The target is an arsenate reductase (glutaredoxin) from Bacteroidota: MKIYHNPRCRKSRETLQILLDNNIEVDIVEYLKHPLTKKEIKNILKLLGISAKELVRKGEKLFKNLYKGQDFSEEEYVNILFLHPILIERPIVVKYNRAVLGRPPINVLALLDGK

The starting binder is a nanobody (VHH): EVQLVESGGGVVQPGGSLRLSCAASGFTISDADLYWYRQAAGIERELIASILGEDYARYVDSVKGRFTISRDNSENTMYLQMNSLRAEDTGLYYCARLDLDALDDDDDGGGSELYWGQGTLVTVSS

Here is the predicted structure of the unmutated complex.
Amino acid sequence: MKIYHNPRCRKSRETLQILLDNNIEVDIVEYLKHPLTKKEIKNILKLLGISAKELVRKGEKLFKNLYKGQDFSEEEYVNILFLHPILIERPIVVKYNRAVLGRPPINVLALLDGK
Amino acid sequence: EVQLVESGGGVVQPGGSLRLSCAASGFTISDADLYWYRQAAGIERELIASILGEDYARYVDSVKGRFTISRDNSENTMYLQMNSLRAEDTGLYYCARLDLDALDDDDDGGGSELYWGQGTLVTVSS
């Protein structure tokens, strides 16, 4: 399994801890230090089954200050996430062709029940 | 006190080059997330380039291949090398630093915001 992790985020830490407590081998990706490509972001969105707009952390001051009152196309939201990794909602857990947002962290259990 | 000071703006002919500097004080740029924005008259500021984490450079399509962002940790300074300048590149250029909130997780969004310099003017006369 792979976790797109922000160590400063409690839900990200709790989600990782659930995986570790279940003896899961986890590849930890700190996307704020090693930013994702547009292709990786698009793949994550496909696996989550959500739009780029739904993945944006609109509560961040960065988003409000630059983009409030605006709406964008799917590709434009992908560009926003690409250029501003802090705006990517976290954590994201990926197992092969499935992904969940760890919000709440217990959502990750759905990946443990799969075959 | 955190401070960002842009310099290197000026008047240049189309096809020309400029190098902008962003001198930082009050923090160390080595691991900071840093940005270049520009603002043409009557338009909102637009992001043009970023240098993230361990020197991951990113560009909007309109400047990709023409502009290069970099940093010199020994001078505590970020640069924007601008080549093949066009009239539409005219504007006020700002450097910015992302000020991350050190908070534990916040579902309402963090205190992340940009810390701005004063800007330096670039004019590409046609």
């Amino acid at each position: 399994m792979k976790i797109y992790h922000n160590p400063r985020c409690r839900k990200s830490r709790e989600t990782l801890q659930i995986l570790l407590d279940n003896n899961i081998e986890v590849d930890i990706v700190e996307y704020l230090k090693h930013p994702l490509t547009k292709k990786e972001i698009k793949n994550i969105l496909k696996l989550l089954g959500i739009s780029a707009k739904e993945l944006v952390r609109k509560g961040e001051k960065l988003f409000k200050n630059l983009y409030k009152g605006q709406d964008f196309s799917e590709e434009e939201y992908v560009n926003i996430l690409f250029l501003h990794p802090i705006l990517i909602e976290r954590p994201i857990v990926v197992k092969y062709n499935r992904a969940v947002l760890g919000r709440p962290p217990i959502n990750v259990l759905a990946l443990l029940d799969g075959k | 006190e955190v401070q960002l000071v842009e310099s290197g703006g000026g008047v240049v002919q189309p096809g020309g080059s400029l190098r902008l500097s962003c001198a930082a004080s009050g923090f160390t740029i080595s691991d900071a997330d840093l940005y270049w924005y520009r603002q043409a008259a009557g338009i909102e500021r637009e992001l043009i380039a970023s240098i993230l984490g361990e020197d991951y450079a990113r560009y909007v399509d309109s400047v990709k291949g023409r502009f290069t962002i970099s940093r010199d940790n020994s001078e505590n300074t970020m640069y924007l090398q601008m080549n093949s300048l066009r009239a539409e590149d005219t504007g006020l250029y700002y450097c910015a630093r992302l000020d991350l909130d050190a908070l534990d997780d916040d579902d309402d969004g963090g205190g992340s915001e940009l810390y701005w310099g004063q800007g330096t003017l670039v004019t590409v006369s046609s």

The target's site combines a largely nonpolar patch (Pro35, Phe82, Leu83, Pro85, Ile86), a loop and helix running from Arg57 to Leu66, and a basic cluster (Arg8, Arg10, Lys11, Arg103). Numbering is sequential along each chain rather than by an antibody scheme. All structures and binding effects here are computed, and none is measured. Each candidate is compared with the template, the best design so far.

Candidate 1 makes the CDR3 mutations D99Y and E113D and ranks higher, becoming the template. Binder Glu113 forms a salt bridge with target Lys61; the shorter Asp113 still rests against that lysine but hydrogen-bonds to Asn65 instead. Nearby, binder Gly110 gains a backbone bond with Lys61, while Ser112 loses a bond to target Glu60. Position 99 makes no lasting contact either way, so Asp113 is the more visible change, though its effect is not isolated.

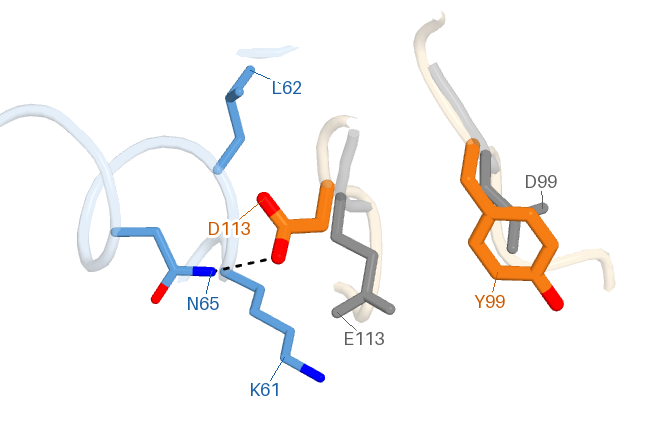
E113D and D99Y, with old side chains in gray, new ones in orange, and target Lys61, Leu62 and Asn65 in blue. The close-ups each come from a single predicted structure, whose polar contacts are dashed; the description keeps to bonds found in a majority of the models.

Candidate 2, with Y35H in CDR1 and L100I in CDR3, scores above the template and replaces it. Binder Tyr35 lies against target His84, whereas His35 only grazes Leu83. Binder Leu100 contacts target Arg8 and Ile86; Ile100 keeps only Arg8 but adds a hydrogen bond to it through its own backbone. In CDR2, Glu54 gains a backbone bond with target Lys33 and contact with His34. The pair may let the loops settle differently.

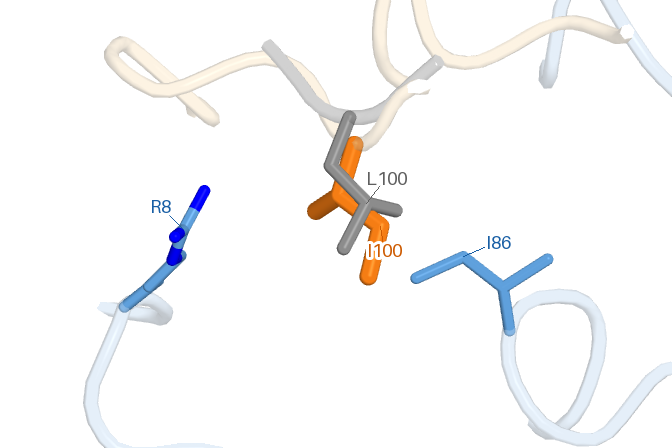
L100I beside target Arg8 and Ile86.

For candidate 3, R58V with D108N, the predicted effect is strongly negative. Arg58 in CDR2 hydrogen-bonds to the backbone of target Pro35, Leu36 and Phe82, a job suited to its long reach and multiple donors. Valine still touches Phe82 but cannot make those bonds. Binder position 108 is peripheral before and after, so losing arginine is the likelier cause.

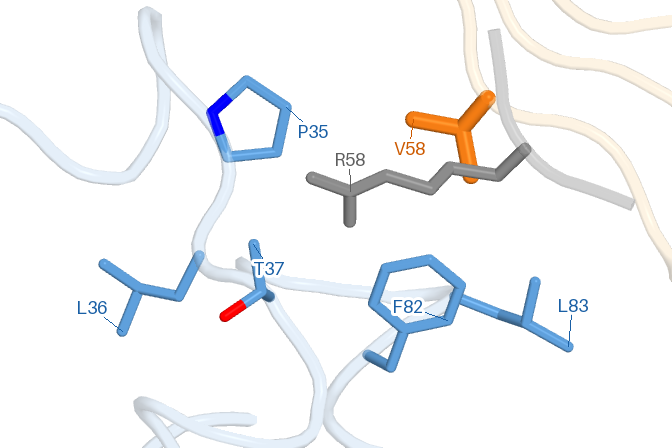
R58V with target Pro35, Leu36 and Phe82.

Candidate 4 combines L34M and H35Y and ranks lower. Binder position 34 has no persistent contact as either residue. Tyr35 recovers its contact with target His84, yet the backbone bonds from binder Glu54 to target Lys33 and from binder Ile100 to target Arg8 disappear.

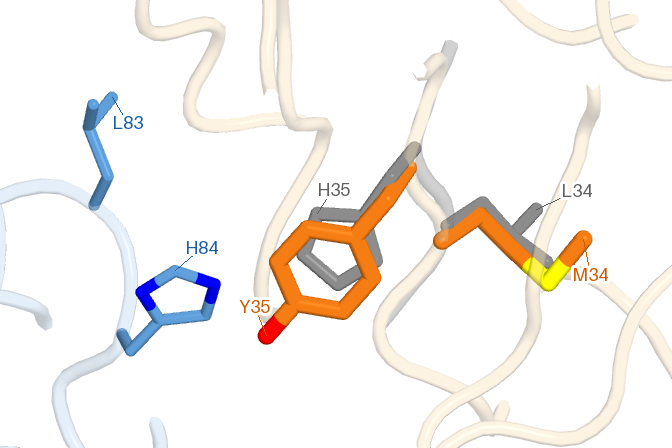
H35Y and L34M, shown with target Leu83 and His84.

Candidate 5, A32I plus H35Y, scores below the template. Binder position 32 does not steadily engage the target in either form. Tyr35 again meets target His84, and the same two backbone bonds go, despite gains elsewhere. Seeing this with two different partners suggests that tyrosine here costs more in neighboring loops than it earns locally.

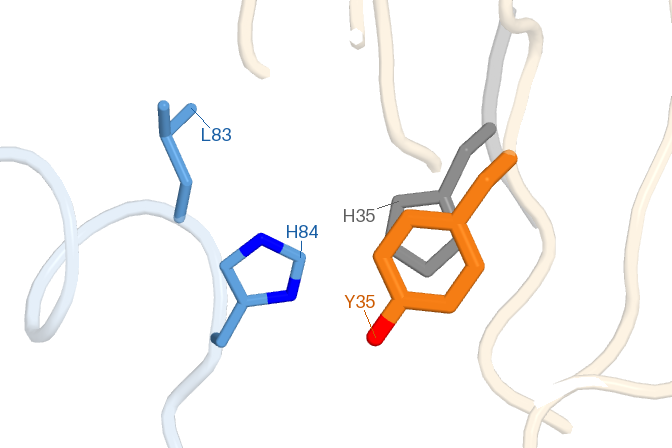
H35Y next to target Leu83 and His84.

Candidate 6 carries Y56L and L114F and is heavily disfavored by the calculation. In the template, binder Tyr56 hydrogen-bonds to target His34 and lies against it and Pro35, while binder Leu114 contacts target Leu62 and Leu66. The variant cannot be placed reliably, so its contacts are unknown. Removing Tyr56's ring and hydroxyl is a plausible cause, but L114F may contribute.

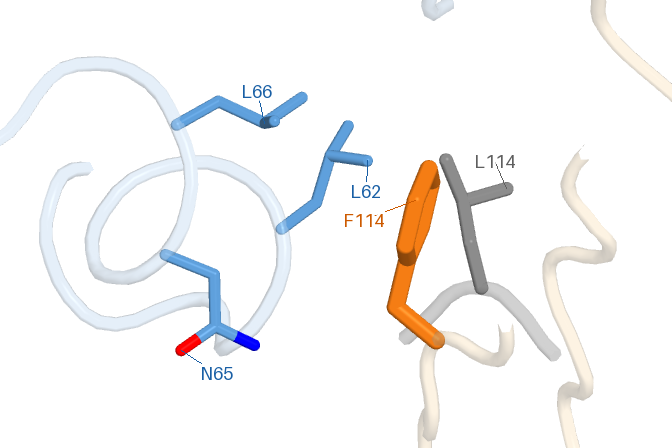
L114F with target Leu62, Asn65 and Leu66.

With G110S and D113E, candidate 7 ranks far worse. The backbone of binder Gly110 bonds to target Glu60 and Lys61, whereas Ser110 merely brushes them. Binder Glu113 regains the Lys61 salt bridge but gives up Asn65. Glycine may permit a loop shape that residues with side chains struggle to adopt, and the restored charge pair does not rescue the combination.

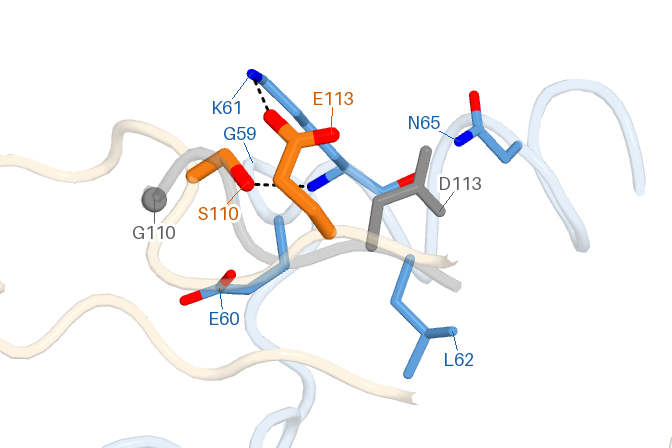
G110S and D113E along target Glu60, Lys61 and Asn65.

Candidate 8 introduces R58F and D113Q and scores far below the template, with no dependable binding geometry. Phenylalanine cannot reproduce binder Arg58's bonds to the target backbone, and glutamine changes both length and charge opposite target Asn65. Either could be responsible.

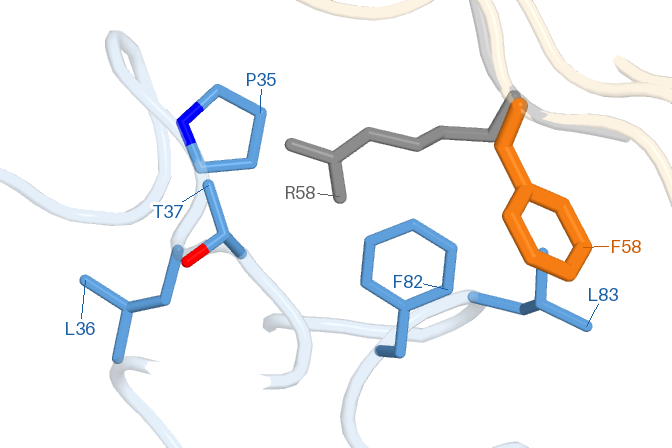
R58F laid onto the earlier design's pose, near target Pro35, Leu36 and Phe82.

L52Y and S112G give candidate 9 a large negative predicted effect. Leu52 in CDR2 contacts target Pro85, and Tyr52 adds Pro35 and a hydrogen bond to the backbone of Leu83. However, binder Gly112 lacks Ser112's backbone pairing with target Leu62, and bonds to target Lys33, Phe82 and Arg8 also vanish. The bulkier ring may displace its neighbors, or glycine may loosen CDR3.

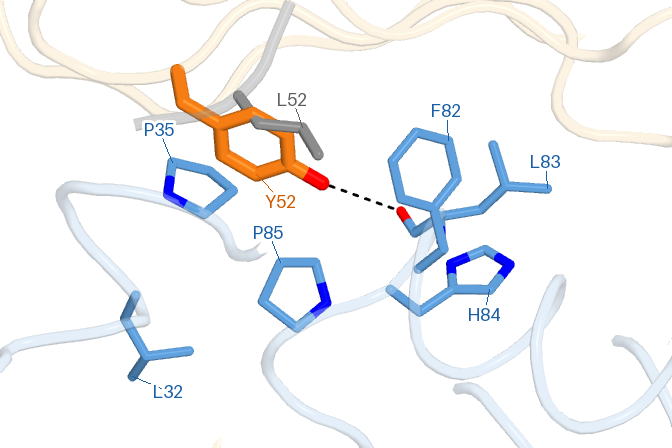
L52Y among target Pro35, Leu83 and Pro85.

Candidate 10 pairs G110Q with D113L and ranks much lower. Binder Gln110 loses glycine's backbone bonds to target Glu60 and Lys61. Binder Leu113 still leans on Lys61, but its side chain cannot hydrogen-bond to Asn65. These losses echo candidate 7, although again the two positions change together.

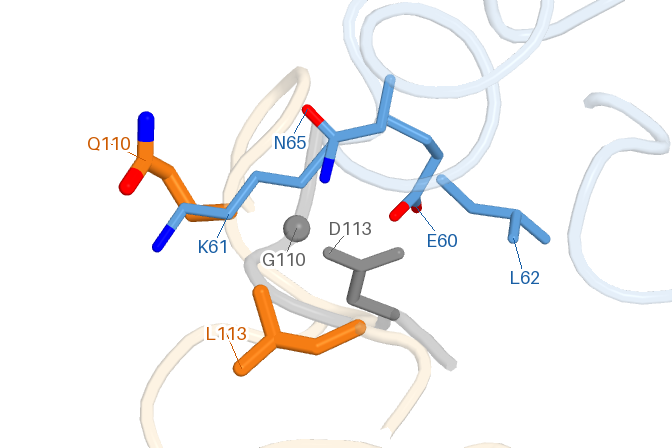
G110Q and D113L with target Glu60, Lys61 and Asn65.

Candidate 11, R58D with G110S, is strongly disfavored by the calculation and yields no trustworthy complex. Aspartate puts a short, negative side chain where arginine donates bonds to target carbonyls, probably a poor match. Serine may also disturb the backbone bonds to target Glu60 and Lys61.

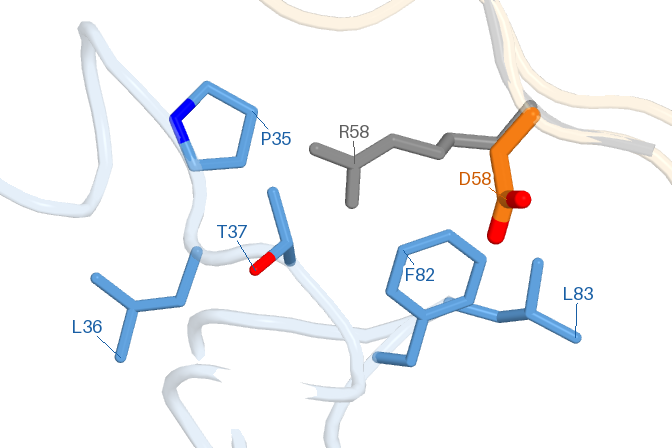
R58D superimposed on the earlier design's pose, with target Pro35, Leu36 and Phe82.

The mutations L52P and S112T leave candidate 12 ranking far worse. Its placement is too uncertain for contacts to explain the result. Proline could distort CDR2 beside target Pro85, and branched threonine could hinder the backbone pairing with target Leu62.

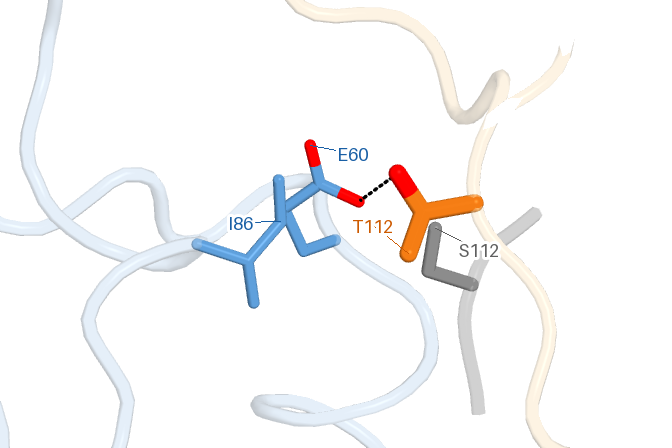
S112T with target Glu60 and Ile86.

Candidate 13 has R58G and S112R and scores far below the template, again without a reliable pose. Glycine removes the side chain that ties together target Pro35, Leu36 and Phe82. Arginine at binder position 112 may also be too large where serine brings the backbone up to target Leu62.

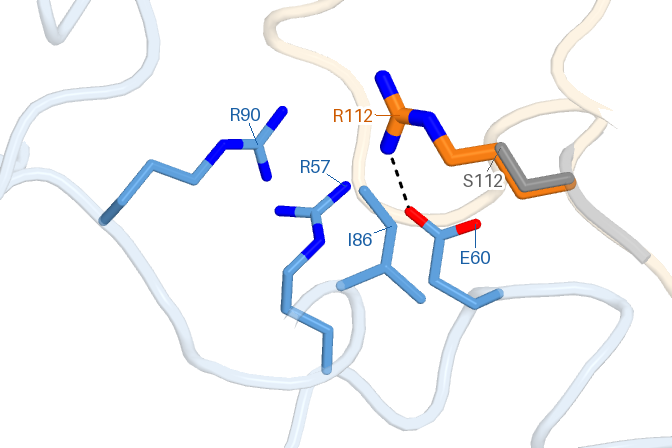
S112R with target Arg57, Glu60, Ile86 and Arg90.

For candidate 14, L103D with L114Y, the predicted effect is positive, and it becomes the template. Binder Tyr114 keeps leucine's contacts with target Leu62 and Leu66 and adds a hydrogen bond to His84, suiting a nonpolar surface with a polar edge. Binder position 103 has no regular contact either way, though aspartate may suit solvent exposure or the target's basic cluster. Binder Asp106 trades a salt bridge with target Lys11 for a backbone bond to Arg57, and binder Ile100 gains contact with target Ile86. Tyrosine offers the more direct explanation, but neither mutation is tested alone.

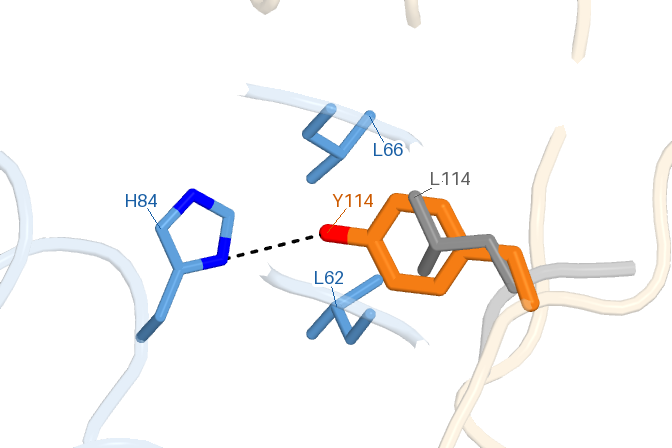
L114Y beside target Leu62, Leu66 and His84.

Candidate 15 makes D104V and Y114N and ranks much lower, with no credible placement. In the template, binder Asp104 touches target Cys9 and bonds through its backbone to Arg90. Valine removes a negative charge in basic surroundings, while asparagine is probably too small and polar to replace tyrosine against target Leu62 and Leu66.

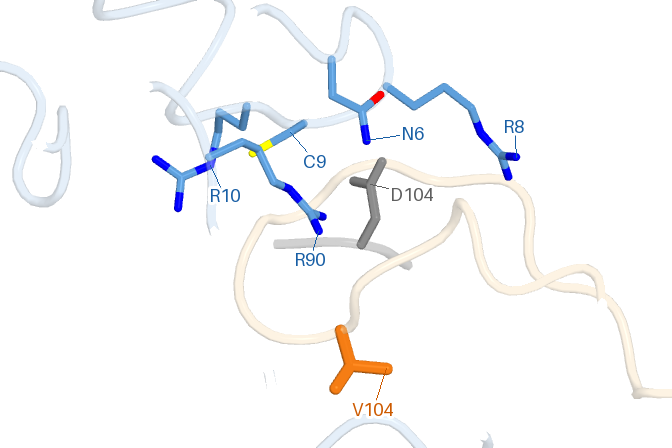
D104V laid onto the earlier design's pose, with target Arg8, Cys9, Arg10 and Arg90.

Candidate 16, carrying D107W and G110R, scores far below the template. Binder Asp107 forms salt bridges with target Lys11 and Arg103; tryptophan instead lies against Asn6, Leu32 and Ile86. Binder Arg110 only skims target Glu60, losing glycine's backbone bonds. Binder Asp108 picks up the Arg103 bridge, but that and the new packing apparently fall short of compensating.

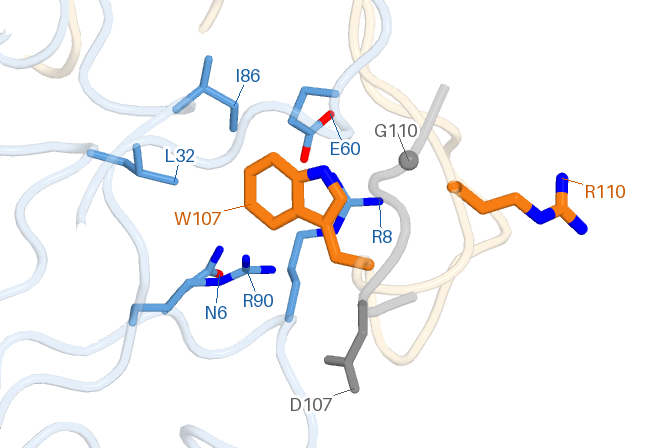
D107W and G110R, with the old binder laid onto the new pose, near target Asn6, Leu32, Glu60 and Ile86.

The best design overall is candidate 14, which carries Y35H, D99Y, L100I, L103D, E113D and L114Y. It ranks far above the start and has a confidently predicted interface. Its sequence is: EVQLVESGGGVVQPGGSLRLSCAASGFTISDADLHWYRQAAGIERELIASILGEDYARYVDSVKGRFTISRDNSENTMYLQMNSLRAEDTGLYYCARLYIDADDDDDDGGGSDYYWGQGTLVTVSS

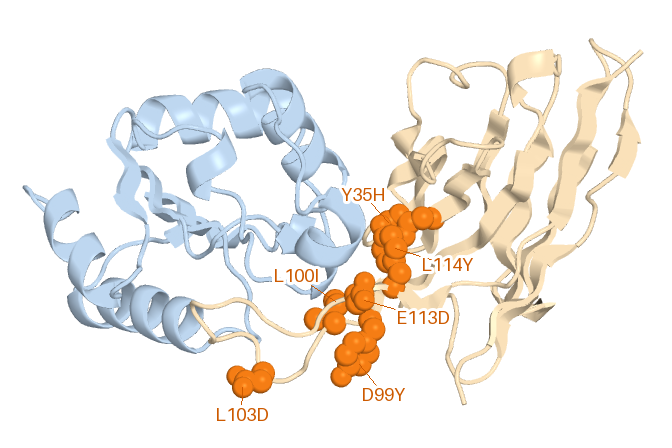
The whole final complex, with the target in pale blue, the binder in pale orange and side chains that differ from the start as orange spheres.

So what does this target want? The mutations all come in pairs, so preferences at single positions remain inferences. In CDR2, the predictions favor Arg58 donating hydrogen bonds to the target backbone, Tyr56 against target His34 and Pro35, and a moderately sized Leu52 on target Pro85. In CDR1, they prefer His35 to tyrosine.

In CDR3, they favor aliphatic Leu98 and Ile100 on target Ile86, and an acidic stretch, including Asp105 and Asp107, facing the basic cluster. Further along, they favor Gly110 and Ser112 for backbone bonds to target residues 60 to 62, a short Asp113 for target Asn65, and Tyr114 to cover the two leucines while reaching target His84.

The predictions argue against combinations that replace binder Arg58, Gly110 or Ser112, or that swap the loop's aspartates for hydrophobic residues. Extra packing from a larger side chain is disfavored when the existing backbone hydrogen bonds are lost along the way.